The binder covers a largely helical surface of a bacteriocin immunity protein from Cellulosilyticum. Much of this surface consists of leucine, isoleucine and phenylalanine side chains, with polar residues along its margins. The binder is a 78-residue minibinder of three helices, the first of which makes most of the contacts.

Target sequence: MKLSENPAFQGVDQDFVSRLETILSSANYKSNVEILGLLMAISNEANQKNIPFTPEMQLAILQYFKSQLPKNQRGQFDALVKMLSSKKGF

Starting binder: MSSSKLIYIALIIFLFPAINKFFRAKKKKGGDGEDKEDAKAVKEELKYIKDAVKEMAKENGDELAELIKFLEFLIKKL

Predicted complex (target, then binder):
Amino acid sequence: MKLSENPAFQGVDQDFVSRLETILSSANYKSNVEILGLLMAISNEANQKNIPFTPEMQLAILQYFKSQLPKNQRGQFDALVKMLSSKKGF
Amino acid sequence: MSSSKLIYIALIIFLFPAINKFFRAKKKKGGDGEDKEDAKAVKEELKYIKDAVKEMAKENGDELAELIKFLEFLIKKL
């Protein structure tokens, strides 16, 4: 399912959603520094466009990225998400 | 995908709300007294995140060192 089809992004600027989807779908082929820089740029765009970041959006992003993983890595990703959700500050 | 890349991307997705809060707080910090409480709260949130990433770095080596430096940079800007 495309990220833009997730209800969490209903009414959100479609260029923003498309750029976010591209980052998530291409992350494996980019350096860690490049991913961080792209995330900073899209976070700045969200601020400039007054796009709030909601828990529903975060869940949608996690679900989208999980769907891009080989099936044998999805369990590892789920365990990681559970561990991060339990940490203070996240 | 390597396990270290997977951890990095998961962390980045979890950091996204805090980075968004950083940009909002940074924009407001210079002009508005009531927005100083928002910057202080975001600074504390970033410190907790940095500590959590440091704990993870004990098991994940150099892959998270740059992310820790990035978080330190954000904290200093606030």

All structures and outcomes here are computed predictions rather than measurements. Each candidate is made from and compared with the parent sequence, the best design so far, and its edits are carried forward only if it improves on that parent. Edits always refer to binder residues.

## Candidate 1: M1K+N20E+I49V

Relative to the parent sequence, M1K+N20E+I49V is predicted to make a poorer binder. Binder M1 lies against target N28, F65 and L69, whereas lysine finds no stable contact. E20 gives up the asparagine's packing against target S43 and F53, and V49 loses target F90. Any of these losses could be responsible.

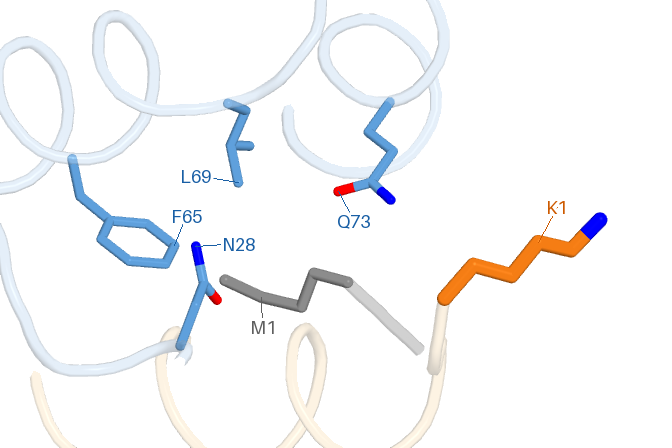
M1K beside target N28, F65, L69 and Q73, with the old side chain gray, the new one orange and target residues blue. Here and below, any dashes link polar atoms that lie close in one sampled model; the description keeps to bonds found in a majority of the models.

## Candidate 2: F23E+Y48W+A52K

With F23E+Y48W+A52K included, the binder is expected to underperform the parent sequence. E23 trades broad aromatic packing for hydrogen bonds to target S43, N44 and N47, and W48 adds target K87. However, binder positions 11, 14 and 52 all lose target F90, which may outweigh those gains.

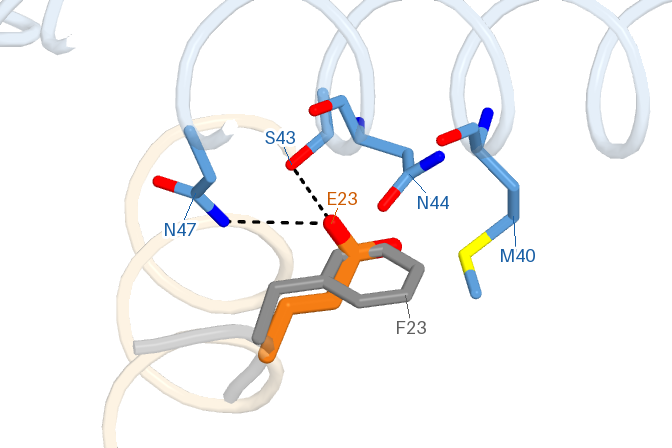
F23E with target M40, S43, N44 and N47.

## Candidate 3: F23I+R24H+F70Y

The F23I+R24H+F70Y variant is modelled as a weaker binder than the parent sequence. I23 no longer reaches target M40, while H24 and Y70 keep their predecessors' contacts. Binder L11 and A52 again lose target F90, though no single edit can be blamed.

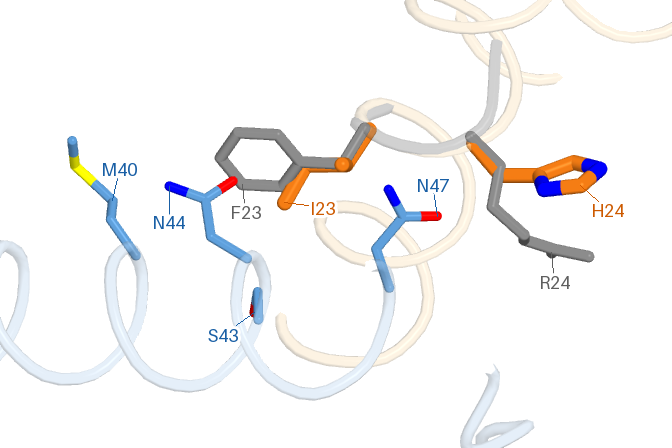
F23I+R24H with target M40, S43, N44 and N47.

## Candidate 4: I9L+F16L+L67I

Compared with the parent sequence, I9L+F16L+L67I yields a roughly equivalent binder in the prediction. L9 retains target A27 and F65 and adds I35. L16 keeps target L39 and F53 but loses I42, S43 and I61, and position 67 hardly participates. Either the ring at position 16 is dispensable or gains elsewhere compensate.

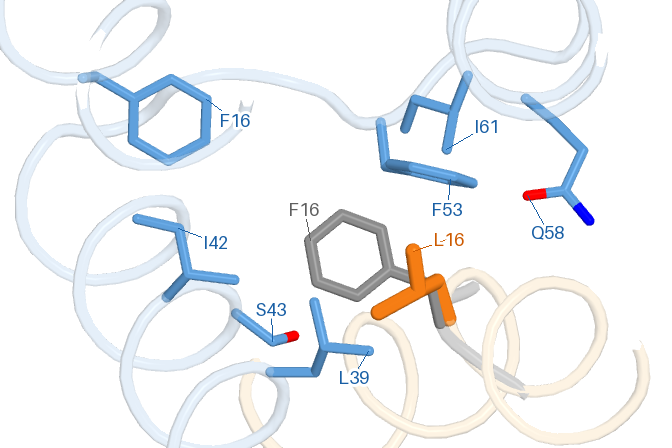
F16L with target L39, I42, S43, F53 and I61.

## Candidate 5: F23Q

With F23Q in place, the binder is predicted to outbind the parent sequence. Phenylalanine rests on a mostly polar patch of the target, where glutamine hydrogen-bonds to S43, N47 and the backbone of M40 and N44. A neutral amide, able both to donate and to accept such bonds, probably suits this patch better. F23Q enters the parent sequence.

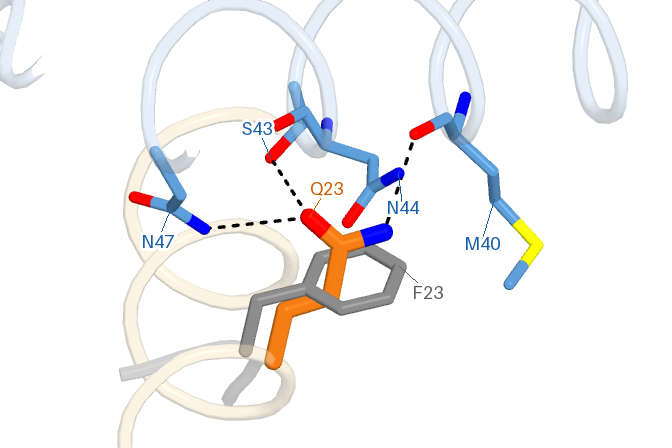
F23Q with target M40, S43, N44 and N47.

## Candidate 6: Y8M

The Y8M variant is computed to be a much weaker binder than the parent sequence. Methionine still meets target N32 and I35 but lacks tyrosine's hydrogen bond to the N32 backbone, and neighbouring contacts shift. Either the hydroxyl or the rigid ring could be what is missed.

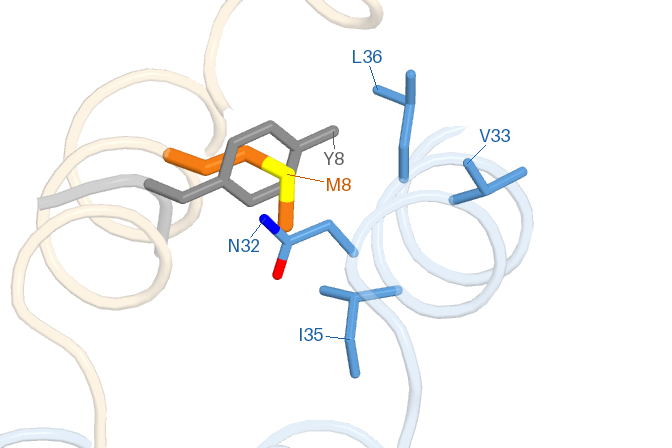
Y8M with target N32, V33, I35 and L36.

## Candidate 7: M56W

Against the parent sequence, M56W makes a far poorer binder in the model. On the second helix, methionine touches target M83, L84 and K87, while tryptophan keeps only M83 and shifts toward L80. The bulky indole probably cannot settle where a flexible chain fits.

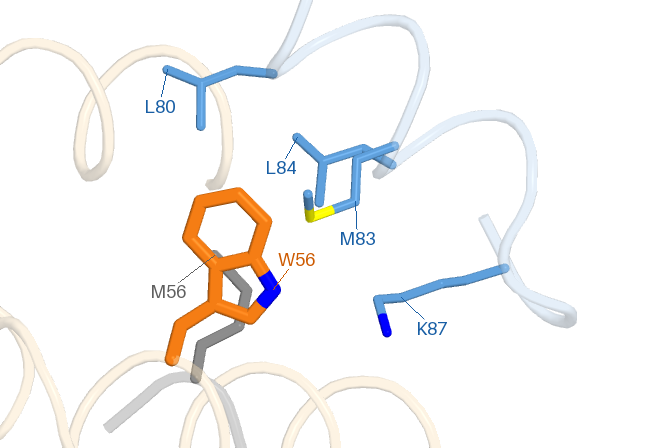
M56W with target L80, M83, L84 and K87.

## Candidate 8: I9V+V53D+F70Y

Carrying I9V+V53D+F70Y, the binder is expected to fall far behind the parent sequence. V9 exchanges target A27 for I35, and Y70 keeps target L36 and M40. Position 53 has no stable target contact before or after, so the contacts explain little. Aspartate might instead disturb the binder's own fold.

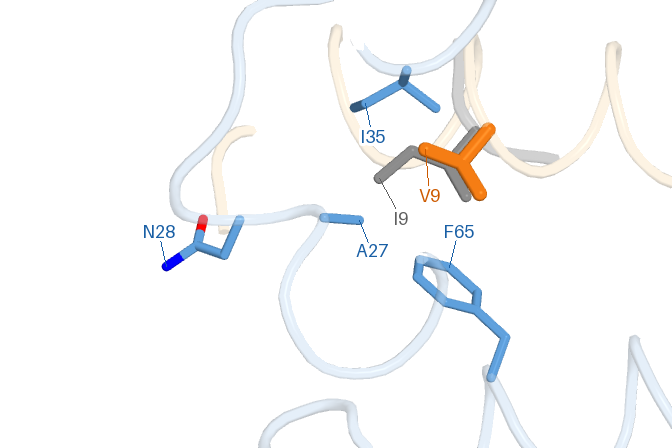
I9V with target A27, N28, I35 and F65.

## Candidate 9: I13V

The I13V variant is predicted to bind much more weakly than the parent sequence. Isoleucine fills a hydrophobic pocket formed by target L24, I61, L62 and F65. Valine, one carbon smaller, loses L24 and F65, which suggests that this pocket needs to be filled closely.

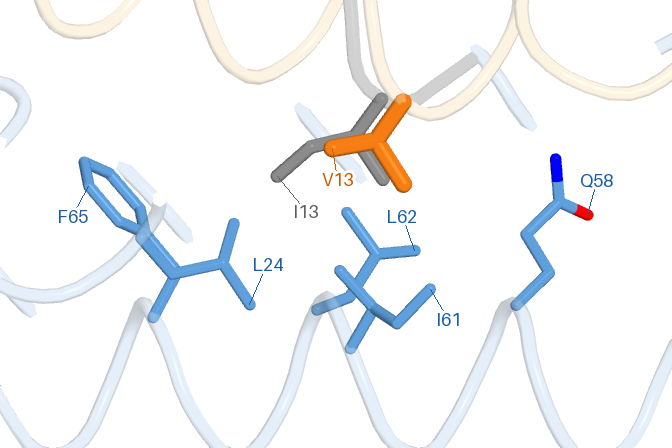
I13V with target L24, Q58, I61, L62 and F65.

## Candidate 10: L6N

Relative to the parent sequence, L6N makes a far poorer predicted binder. Leucine nestles among target F65, L69, Q76 and F77. Asparagine keeps only L69, and binder M1 loses its packing too. A new hydrogen bond to target Q73 apparently cannot repay placing an amide in so nonpolar a site.

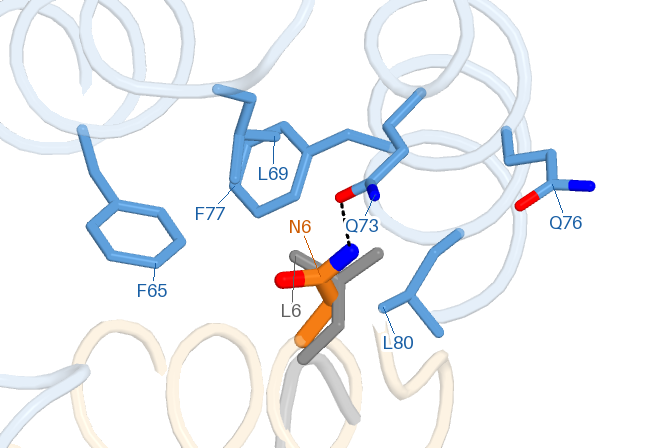
L6N with target F65, L69, Q73, Q76 and F77.

## Candidate 11: L11I+P17F+Q23T

With L11I+P17F+Q23T included, the binder is modelled to underperform the parent sequence. I11 loses target F90, and F17 leaves target F53 for I61 and L62, which binder I13 relinquishes. T23 forms none of glutamine's hydrogen bonds, probably because it is too short. All three edits may contribute.

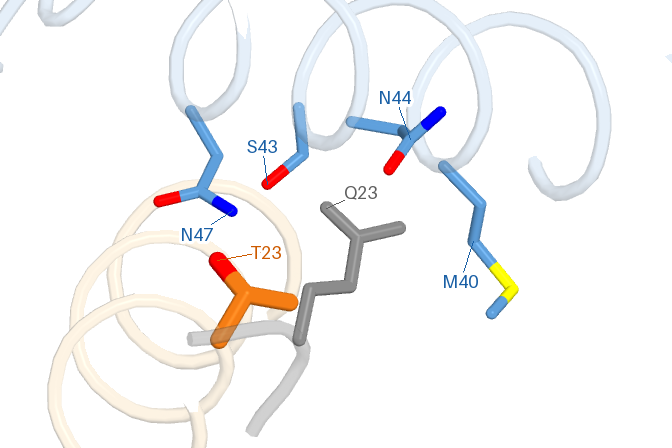
Q23T with target M40, S43, N44 and N47.

## Candidate 12: P17Y

The P17Y variant is a much weaker binder than the parent sequence, by prediction. Both residues contact target F53 and Q58, so the explanation may be indirect. Proline tends to bend a helix, and replacing it could reposition its neighbours: binder F14 loses target F90, and binder N20 its hydrogen bonds to target S43.

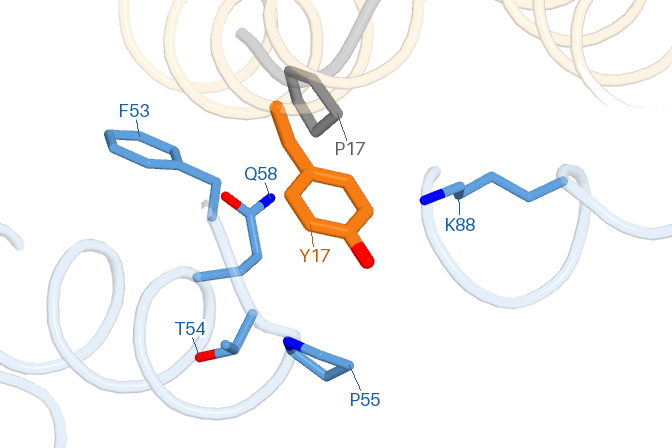
P17Y with target F53, T54, P55, Q58 and K88.

## Candidate 13: Y8F

Compared with the parent sequence, Y8F is predicted to make a better binder. Phenylalanine gives up the hydrogen bond to target N32 but keeps its packing against N32 and I35 and adds L36. Methionine also lacks that bond and fares far worse, so the ring appears to matter more than the hydroxyl. Y8F is carried forward.

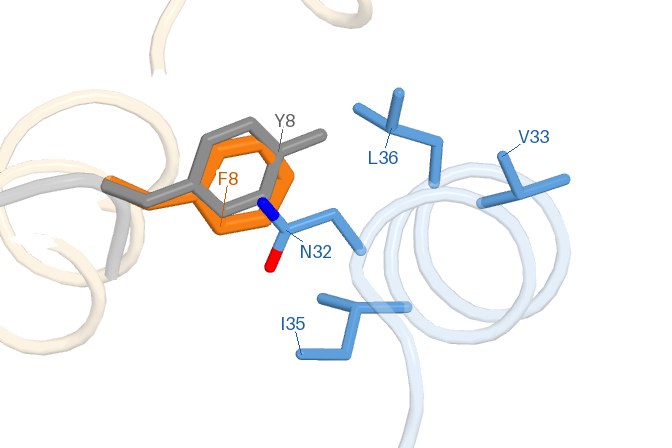
Y8F with target N32, V33, I35 and L36.

## Candidate 14: I12V

With I12V in place, the binder is expected to track the parent sequence closely. Isoleucine only grazes target I35, L36 and L39, while valine sits against I35 and L39. The extra carbon seems to contribute little here, and the parent keeps isoleucine.

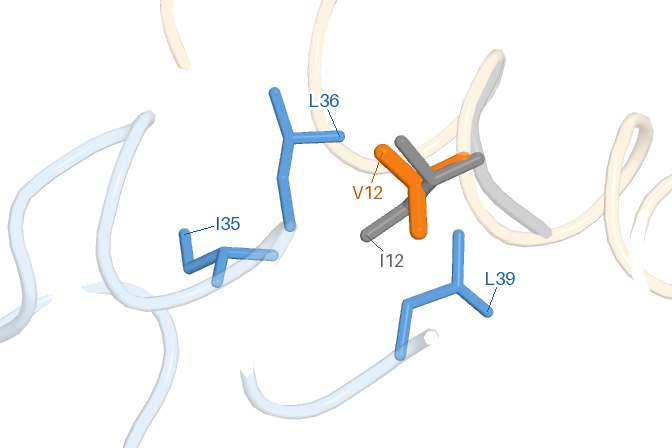
I12V with target I35, L36 and L39.

## Candidate 15: N20M+E45Q+Y48D

The N20M+E45Q+Y48D variant is computed to be a stronger binder than the parent sequence. M20 replaces a hydrogen bond to target S43 with packing across S43, A46, N47 and F53. Q45 hydrogen-bonds to the backbone of target G89, which glutamate only brushes. D48 loses tyrosine's backbone hydrogen bond but stays beside target K88, whose charge may favor it. The credit cannot be divided, and all three edits are retained.

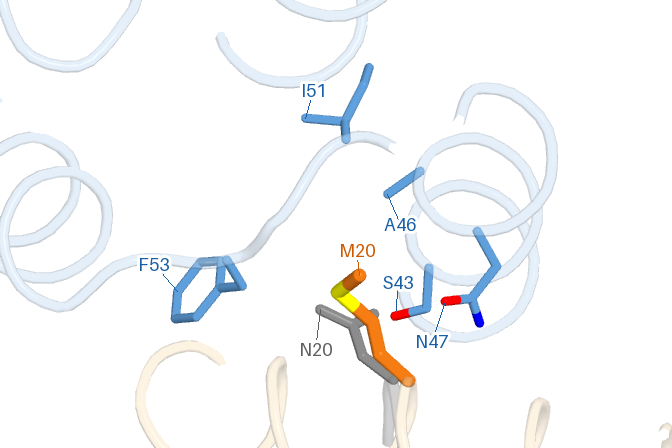
N20M with target S43, A46, N47, I51 and F53.

## Candidate 16: L6V

Against the parent sequence, L6V gives a binder of about equal predicted strength. Valine loses target F65 and Q76 but holds L69 and F77. Taken with L6N, this suggests that nonpolar character matters more here than size. Leucine stays.

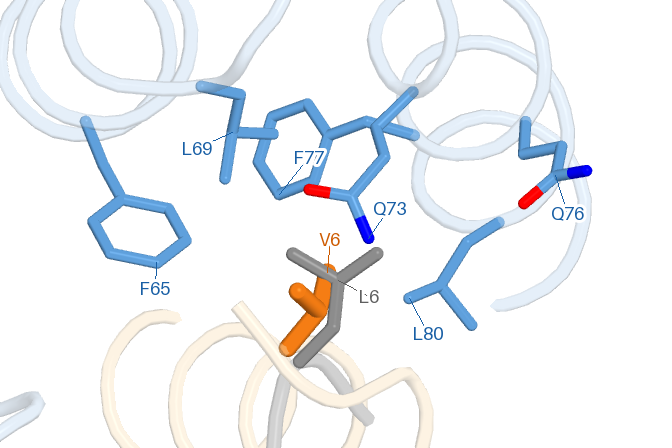
L6V with target F65, L69, Q73, Q76 and F77.

## Candidate 17: I7V

Carrying I7V, the binder is predicted to keep pace with the parent sequence. Both side chains touch only target L80, so the shorter one appears sufficient. The parent is unchanged.

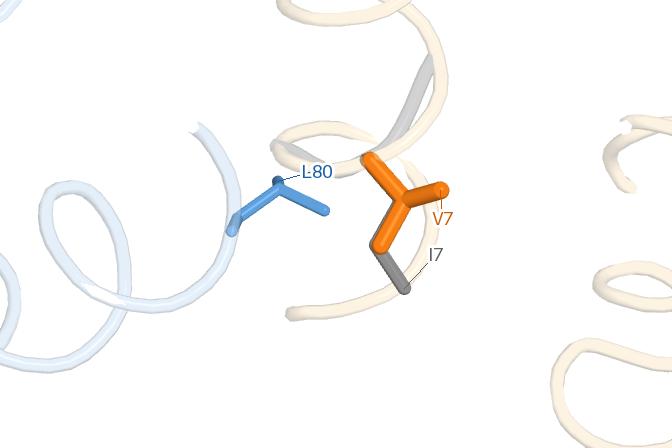
I7V with target L80.

## The resulting design

The best design is candidate 15, which carries Y8F+N20M+F23Q+E45Q+Y48D. It is predicted to bind far better than the starting binder, with a confidently modelled interface.

Final binder: MSSSKLIFIALIIFLFPAIMKFQRAKKKKGGDGEDKEDAKAVKEQLKDIKDAVKEMAKENGDELAELIKFLEFLIKKL

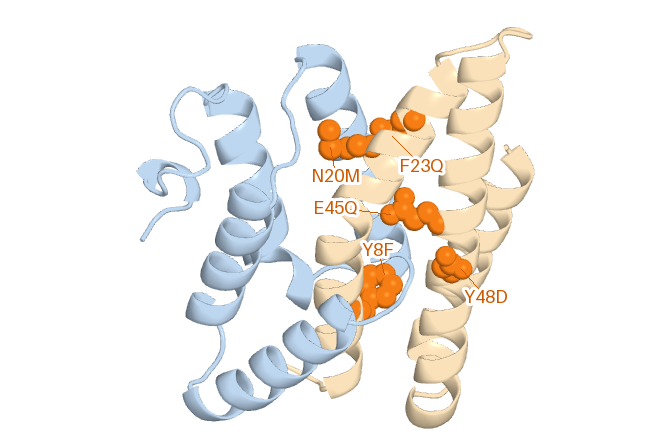
The final complex, with the target pale blue, the binder pale orange and side chains that differ from the start as orange spheres.

The predictions favor a closely fitted nonpolar face on the binder's first helix. Position 13 needs isoleucine's reach into the pocket of target L24, I61, L62 and F65. Position 8 prefers phenylalanine against target I35 and L36, and position 6 needs a hydrophobic side chain near target L69 and F77. Binder F14, never edited, spans target L62, V81, L84 and F90. Positions 7 and 12 tolerate valine.

Farther along, the models favor keeping proline at position 17 and placing glutamine at 23, facing the polar patch of target S43, N44 and N47. On the second helix, position 56 suits flexible methionine. M20, Q45 and D48 are supported only as a group.

The clearest edits to avoid, on these predictions, are those that shorten I13, make position 6 polar, remove the ring at 8, or put a large aromatic residue at 17 or 56. Several poorer candidates also lose contact with target F90, which makes it worth keeping covered.